# Reading a Two-Helix Binder, Change by Change, on a Bacterial Nucleotidyltransferase Domain

The target is a nucleotidyltransferase domain-containing protein from Bacteria. The binder is a small protein of 63 residues whose interface comes almost entirely from two helices. Both the structures and the outcomes below are computed, not measured: a structure prediction model's view of the interface is the basis for judging each change, and whether any design really binds is unknown.

Target sequence: MKAIPLPPITDEVIHQVRDRIVEAVHPEQIWLFGSAARGKTREGSDLDLLVVMDLPEGVSHYAQAAKIHSLFRDLLVPMDIIVMPPEEFARWHSTPGHIARIATRDGVLLHG

Starting design: MTREMRRLLREIRYHQDEADAAKRGLERSPGDRGLERIYEAAIVIHAREIKRLIKELRREAAA

The predicted pose of the binder on its target:
Amino acid sequence: MKAIPLPPITDEVIHQVRDRIVEAVHPEQIWLFGSAARGKTREGSDLDLLVVMDLPEGVSHYAQAAKIHSLFRDLLVPMDIIVMPPEEFARWHSTPGHIARIATRDGVLLHG
Amino acid sequence: MTREMRRLLREIRYHQDEADAAKRGLERSPGDRGLERIYEAAIVIHAREIKRLIKELRREAAA
């Protein structure tokens, strides 16, 4: 492998990530939040993603987040993935400091 | 690719493998809250290292 693909974090890359997650786990919603959602991405920015979906029986949200993260093993884009059940998202979306509120107030809805 | 970039990529791959191992450990330990918490923490820690190392790799590449 002569070159490592390190593309700028553009809307095209963000939409590619969205589409891959939708295909893999069929979430109800995906929110982009954090620095990428507030403006143009640049070197040092990351993709902070909130994936709203039902968890498979017996699967912790940590394990599901790790599974989704592994889809991007060869895409070297800095990202955080948080998985939240829809009922938890609905419960906490108005709570100050909660990630559900941060995503809905300051973020961009990518899917749903 | 520089020597430093190759080192960073090896560290990224190490942490990716460790996160995957922790995920599998979590799948193998249903009902053991002590082990579950250990594996959950490992997933979080390795994910943070992967993100940090990717940022460093991108800075090296942007030279």

In the starting model, the binder's helix 1 runs past a mixed surface. Gln16 and Asp17 meet the target's Arg73, the latter through a salt bridge, while Lys23 and Leu26 lie against the target helix that carries Ala63, Ala66 and Lys67. Near the binder's N-terminus, Met1 and Leu9 touch the target's Ile4.

Helix 2 covers more ground. Glu40, Ile43 and Val44 gather around the target's Tyr62. Lys51 and Lys55 form salt bridges with acidic residues, Asp46 for both and Asp80 for Lys51 alone. Ile54 sits on Leu76, Val77 and Pro78, Leu57 meets Leu6, and Arg58 hydrogen-bonds to the backbone of Pro7 and Leu76.

Each round changes one or two residues of the parent sequence, the best design so far. A change is kept only if it is predicted to improve on that parent.

## Round 1: Asp17Glu and Ile43Leu

With Asp17Glu on helix 1 and Ile43Leu on helix 2, the design is expected to be a weaker binder, so the parent sequence stays. Asp17 forms a salt bridge with the target's Arg73, and Glu17 has no steady contact in its place. Leu43 still touches Tyr62 and Ala66, as Ile43 did. The lost charge pairing is a plausible cause, but the two changes were made together and their effects can't be separated.

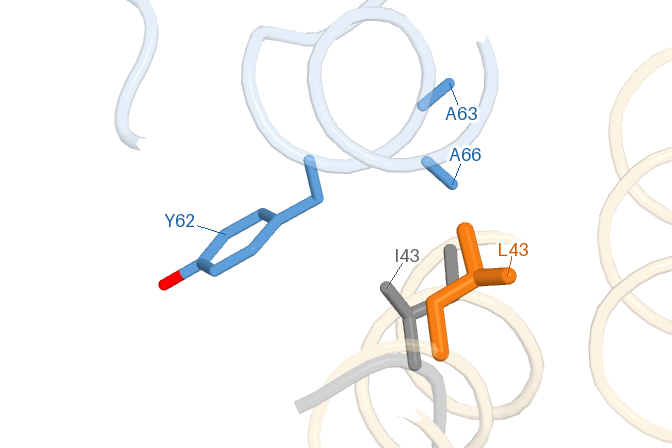
Ile43Leu beside the target's Tyr62, Ala63 and Ala66, with the old side chain in gray, the new one in orange and the target's residues in blue. In every panel, a dashed line is a polar contact in that particular model; a bond that most other predictions lack is treated as absent in the text.

## Round 2: Glu40Asp

Glu40Asp, near the start of helix 2, keeps the negative charge on a shorter side chain. It too is predicted to bind more weakly and is dropped. Glu40 lies against the target's Tyr62; Asp40 does the same and adds a hydrogen bond to Ser60. On contacts alone this looks like a gain, so they don't explain the result.

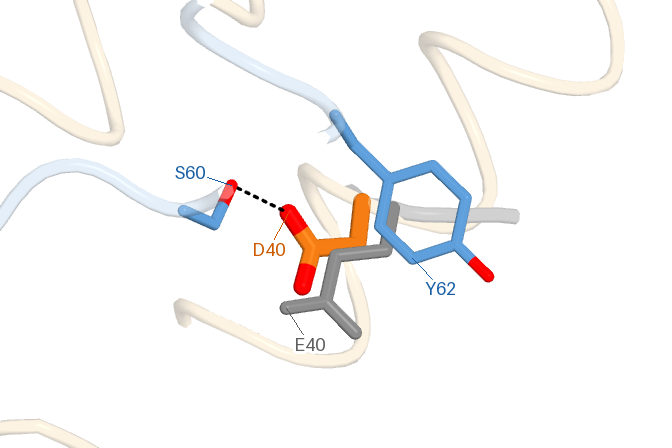
Glu40Asp near the target's Ser60 and Tyr62.

## Round 3: Leu9Met and Leu57Ile

Leu9Met on helix 1 is paired with Leu57Ile near the end of helix 2. The pair is expected to make a weaker binder, and the parent sequence is unchanged. Met9 keeps the contact with the target's Ile4 and reaches Leu76 as well. Ile57, however, has only a marginal touch on Leu6 and Leu76, where Leu57 sat firmly on Leu6. That looser fit may be the cost, though neither change was tested alone.

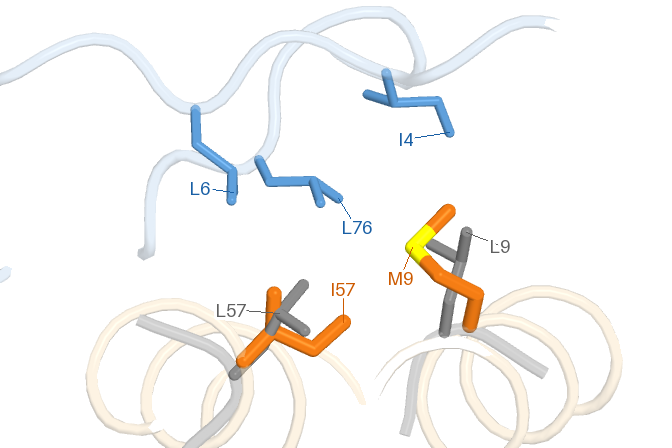
Leu9Met and Leu57Ile near the target's Ile4, Leu6 and Leu76.

## Round 4: Lys23Arg

Lys23Arg, on helix 1, swaps one long, positively charged side chain for another. This version is expected to be a stronger binder, and Arg23 joins the parent sequence. Arg23 rests on the same target residues as Lys23 did: Ala63, Ala66 and Lys67. Elsewhere, the binder's Ile50 picks up His69, while Leu9 loses Ile4 and Lys51 no longer packs against Asp46. Arginine's larger head group may cover this surface better, but the local contacts don't show a clear reason.

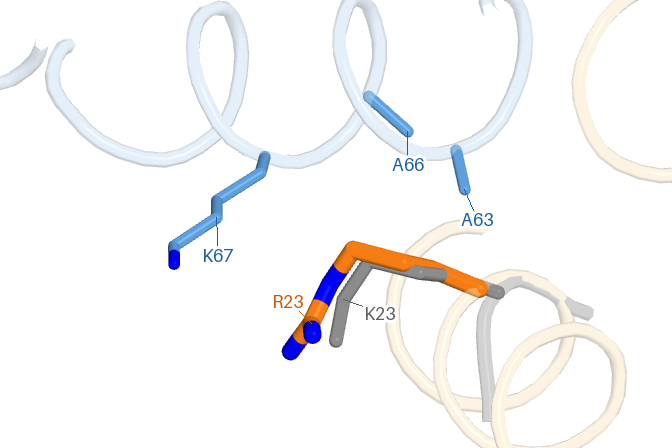
Lys23Arg against the target's Ala63, Ala66 and Lys67.

## Round 5: Lys51Arg

Lys51Arg makes the same kind of exchange on helix 2, this time facing acidic residues. The prediction barely moves: binding should be about as strong as before, so Lys51 stays. Both side chains form salt bridges with the target's Asp46 and Asp80 and pack against Pro78. The likely reason is simple, since either residue supplies the positive charge that this acidic patch can pair with.

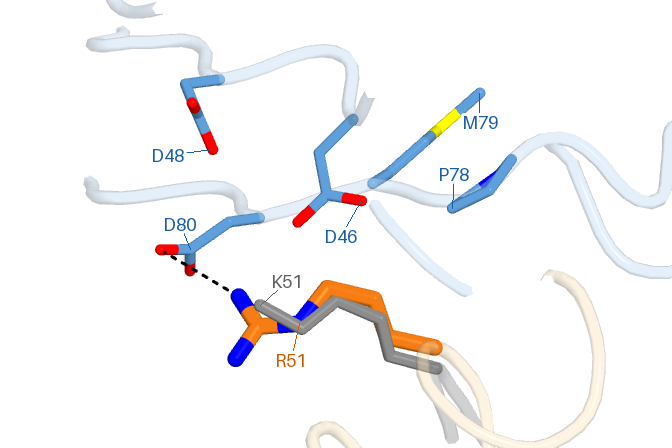
Lys51Arg among the target's Asp46, Asp48, Pro78, Met79 and Asp80.

## Round 6: Arg23Tyr

Arg23Tyr replaces the newly adopted arginine with an aromatic ring. The model expects a weaker binder, and Arg23 remains. Tyr23 still meets the target's Ala63 and Lys67 but loses Ala66. Further along, Ile43 lets go of Tyr62 and Ile50 of His69, while Glu40 gains a hydrogen bond to Ser60. A rigid ring may adapt less well to this surface than a flexible chain does.

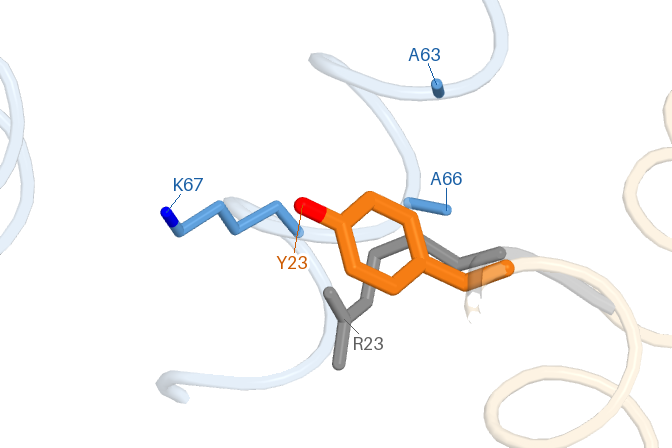
Arg23Tyr at the target's Ala63, Ala66 and Lys67.

## Round 7: Glu40Leu

Glu40Leu trades a charged side chain for a greasy one beside the target's Tyr62. The expected loss of binding is large, and Glu40 is kept. Leu40 itself still packs against Tyr62. The losses are at other binder positions: Arg23 no longer touches Ala63, Ile43 leaves Tyr62, and Ile50 leaves His69. These fit a poorer interface overall, but they don't say why leucine at this position would cause it.

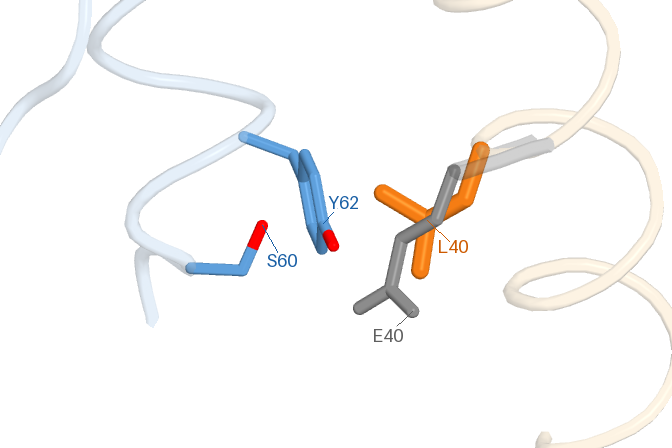
Glu40Leu near the target's Ser60 and Tyr62.

## Round 8: Met5Ala

Met5Ala trims a long side chain near the start of helix 1. The trimmed design is predicted to bind about as well as its parent, which is left as it was. Met5 touches the target's Ile4, and Ala5 has no steady contact at all. The Ile4 contact made from this position therefore seems to contribute little.

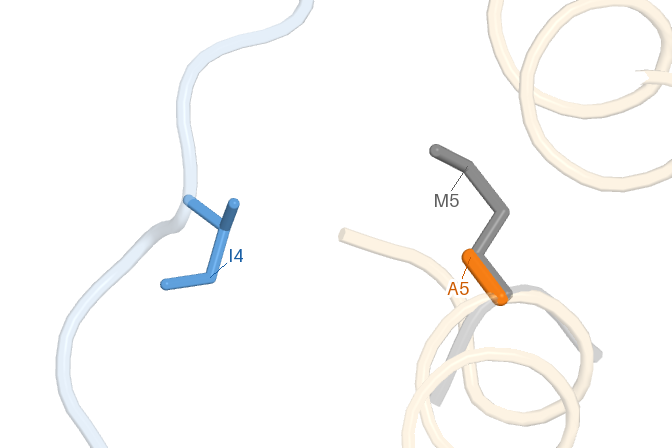
Met5Ala beside the target's Ile4.

## Round 9: Leu57Ala and Arg58Val

Leu57Ala and Arg58Val alter two neighbors near the end of helix 2. Together they are expected to give a much weaker binder, and both are rejected. Leu57 sits on the target's Leu6, which Ala57 hardly reaches. Arg58 also packs there and hydrogen-bonds to the backbone of Pro7 and Leu76; Val58 loses all of this and touches the target's Glu43 instead. At a distance, the binder's Arg13 loses its hydrogen bond to the backbone of Arg73 and its salt bridge with Asp74, and Ile50 loses His69. Missing bulk and missing hydrogen bonds probably both matter, in proportions this pair can't reveal.

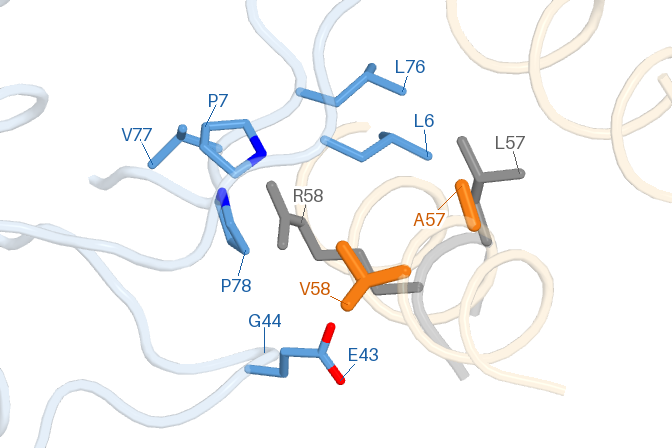
Leu57Ala and Arg58Val near the target's Leu6, Pro7, Glu43, Gly44, Leu76, Val77 and Pro78.

## Round 10: Met5Gln

Met5Gln returns to the start of helix 1 with a polar side chain. Once more, predicted binding is about level with the parent sequence, so Met5 stays. Gln5 makes only a glancing contact with the target's Ile4. Methionine, alanine and glutamine all score alike here, which suggests a position with little influence on the interface.

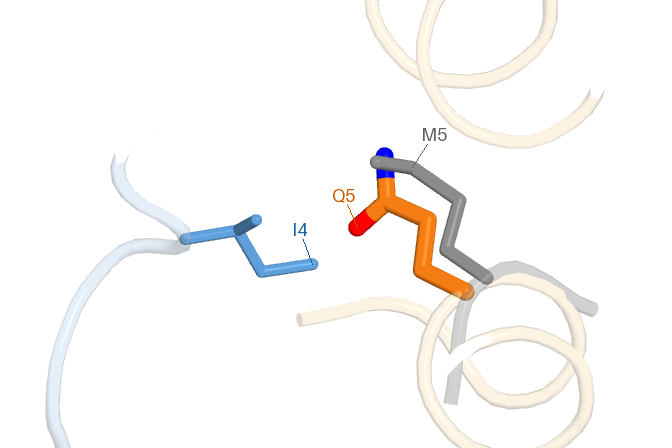
Met5Gln beside the target's Ile4.

## Round 11: Arg23Leu

Arg23Leu removes the charge at position 23 and leaves a purely greasy side chain. The design should bind about as strongly as the parent sequence, and Arg23 is retained. Leu23 keeps the target's Ala63 and Lys67 but loses Ala66. Around it, the binder's Glu27 gains a salt bridge with Lys67, Lys51 packs on Asp46 again, and Ile43 drops Tyr62. A positive charge therefore doesn't appear essential here, perhaps because the target side is mostly alanine plus a lysine of like charge.

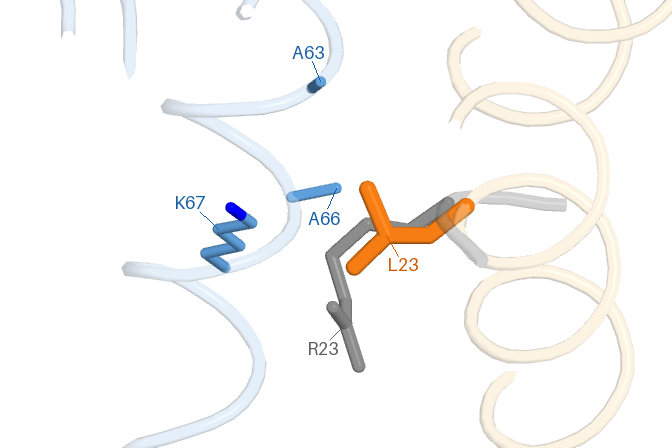
Arg23Leu against the target's Ala63, Ala66 and Lys67.

## Round 12: Glu40Ile

Glu40Ile puts another greasy side chain beside the target's Tyr62, this one branched close to the backbone. No real difference from the parent sequence is predicted, and Glu40 stays. Ile40 packs on Tyr62, although Ile43 loses its own contact there. Isoleucine holds level where leucine was much weaker, so greasiness alone can't account for the earlier drop, and the contacts offer no firm explanation.

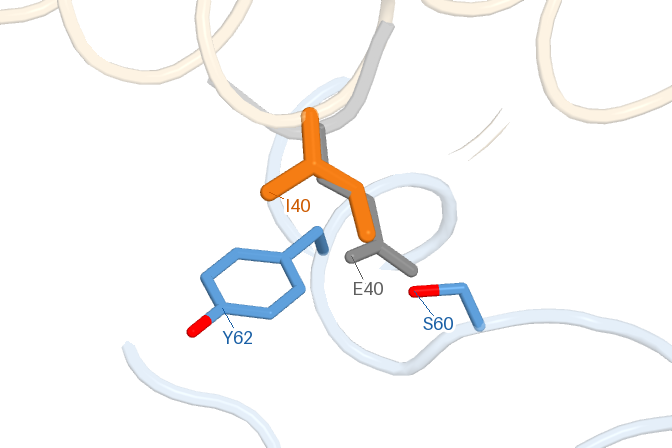
Glu40Ile near the target's Ser60 and Tyr62.

## Round 13: Val44Phe

Val44Phe places a large aromatic ring on helix 2, also in the Tyr62 neighborhood. It is expected to be a weaker binder, so Val44 is kept. Val44 packs on Tyr62, yet Phe44 finds no steady contact with the target. Lys51 does regain its packing on Asp46, without rescuing the prediction. The ring is probably too big for the space that valine fills.

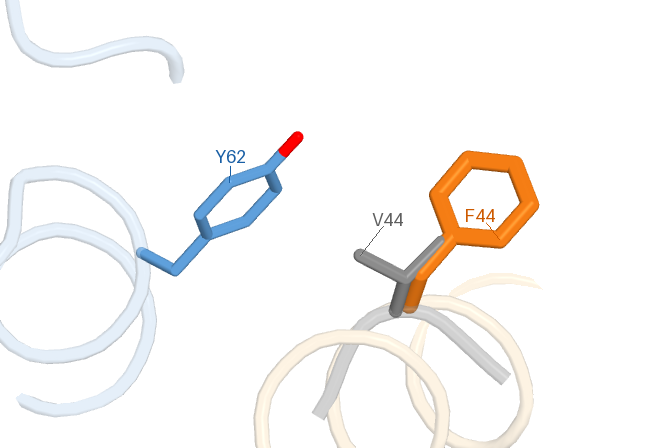
Val44Phe beside the target's Tyr62.

## Round 14: Asp17Gly and Arg23Tyr

Asp17Gly is combined here with Arg23Tyr, the change already seen alone in round 6. The pair is predicted to be a much weaker binder, and neither is adopted. Gly17 has no side chain to replace Asp17's salt bridge with the target's Arg73. Tyr23 again loses Ala66, and the Ile43 and Ile50 contacts with Tyr62 and His69 disappear as before. Arg23Tyr alone cost less, so losing Asp17 probably adds to the damage.

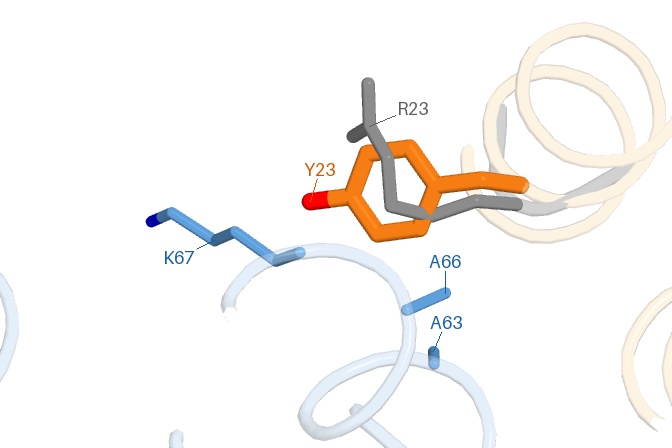
Arg23Tyr, from the paired change, at the target's Ala63, Ala66 and Lys67.

## Round 15: Gln16Phe and Ala19Leu

Gln16Phe and Ala19Leu add two larger, greasy side chains to helix 1. The result is expected to be a stronger binder, and both enter the parent sequence. Gln16 packs on the target's Arg73 and hydrogen-bonds to its backbone; Phe16 gives up that bond but spreads over His69, Ser70 and Arg73. Leu19 reaches Ala66 and His69, where Ala19 had no steady contact. The binder's Arg13 loses its links to Arg73 and Asp74. Wider nonpolar coverage seems to outweigh those polar losses, though the pair doesn't show how much each residue adds.

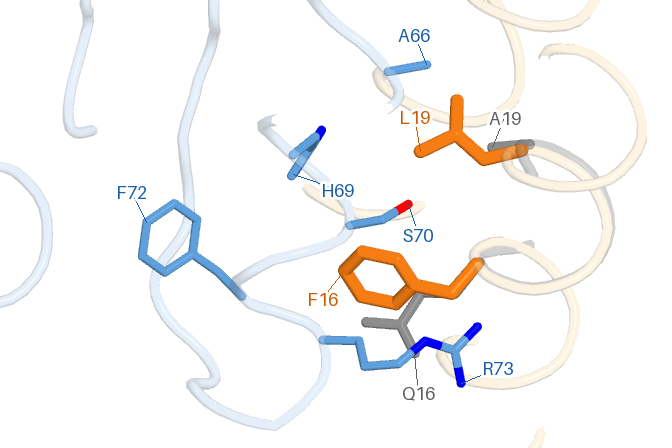
Gln16Phe and Ala19Leu near the target's Ala66, His69, Ser70, Phe72 and Arg73.

## Round 16: Phe16Leu

Phe16Leu tests the new aromatic residue on its own, with Leu19 still in place. The design is predicted to bind more weakly, and Phe16 stays. Leu16 keeps Arg73, and its backbone gains a hydrogen bond there, but His69 and Ser70 are lost. New contacts appear elsewhere, from Met1 to Ala3, Ile12 to Leu76 and Ala47 to His69, without making up the difference. The likeliest reason is that leucine is too small to cover what the ring covers.

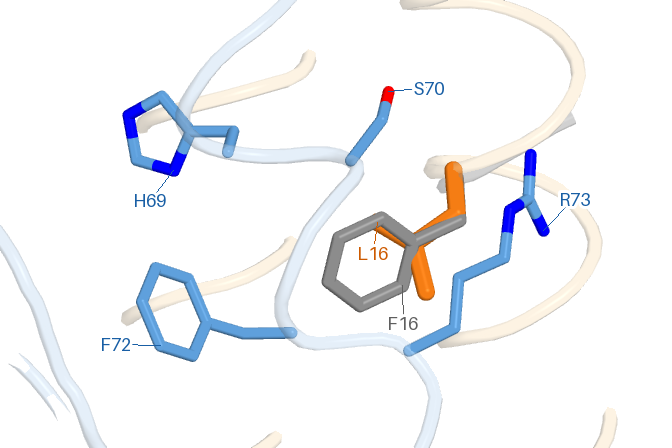
Phe16Leu near the target's His69, Ser70, Phe72 and Arg73.

## Round 17: Leu19Arg and Ile54Tyr

Leu19Arg on helix 1 comes with Ile54Tyr on helix 2. A much weaker binder is expected, and the parent sequence stands. Arg19 still packs on the target's Ala66 and His69 and even gains a hydrogen bond to His69. Tyr54 keeps Leu76 and Pro78 but loses Val77. Nearby, Arg58 shifts toward Gly44 and Asp46, while Arg23, Leu26 and Ile43 each lose an alanine contact. A bulkier, more polar residue at 54 may disturb this greasy patch, but the pair leaves the blame undivided.

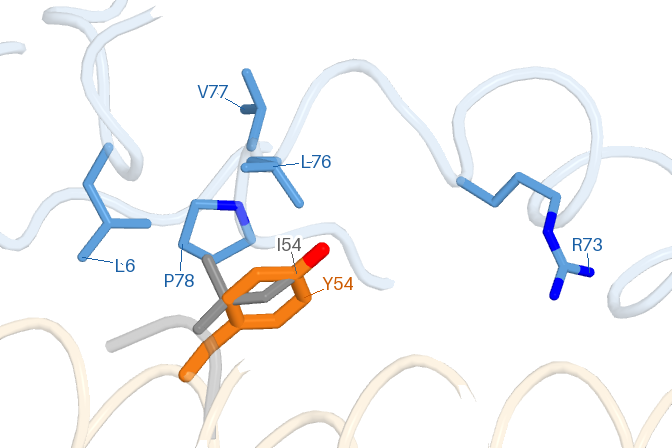
Ile54Tyr near the target's Leu6, Arg73, Leu76, Val77 and Pro78.

## The final design

The best design carries three changes from the start: Lys23Arg, Gln16Phe and Ala19Leu. It is predicted to be a much stronger binder than the starting design, with a confidently modelled interface.

Final design: MTREMRRLLREIRYHFDELDAARRGLERSPGDRGLERIYEAAIVIHAREIKRLIKELRREAAA

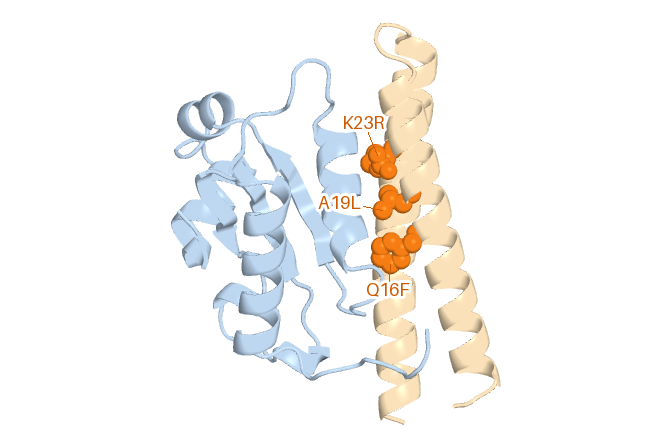
The whole final complex, with the target in pale blue, the binder in pale orange and the side chains that differ from the start as orange spheres.

## What this target wants from a binder

Along helix 1, the predictions favor broad nonpolar cover over the target's Ala66, His69 and Arg73. Phenylalanine at 16 is preferred to leucine, and its gain over glutamine was seen only together with Leu19. Keep aspartate at 17 to pair with Arg73: both replacements lost the salt bridge and came out weaker, though each had a partner change. At 23, arginine is favored over lysine, leucine does about as well as arginine, and tyrosine is best avoided.

On helix 2, keep valine at 44 rather than phenylalanine. Position 40 is harder to read: glutamate and isoleucine look equal, aspartate weaker and leucine much weaker, with no clear rule behind it. Position 51 wants a positive charge for Asp46 and Asp80, from either lysine or arginine.

Near the end of helix 2, the safest choice is to keep Leu57 against Leu6 and Arg58 on the backbone of Pro7 and Leu76, since losing both was predicted to be very costly. Ile54 suits the greasy patch of Leu76, Val77 and Pro78, though its replacement was tested only alongside another change. Position 5 is tolerant, and so a good place to change for other reasons.

The broader lesson is to match side chains to their surroundings: greasy cover for the nonpolar surface, opposite charges for Arg73 and the aspartates, and caution with added bulk. A new contact or hydrogen bond alone is no guarantee, as several of the weaker predictions gained one.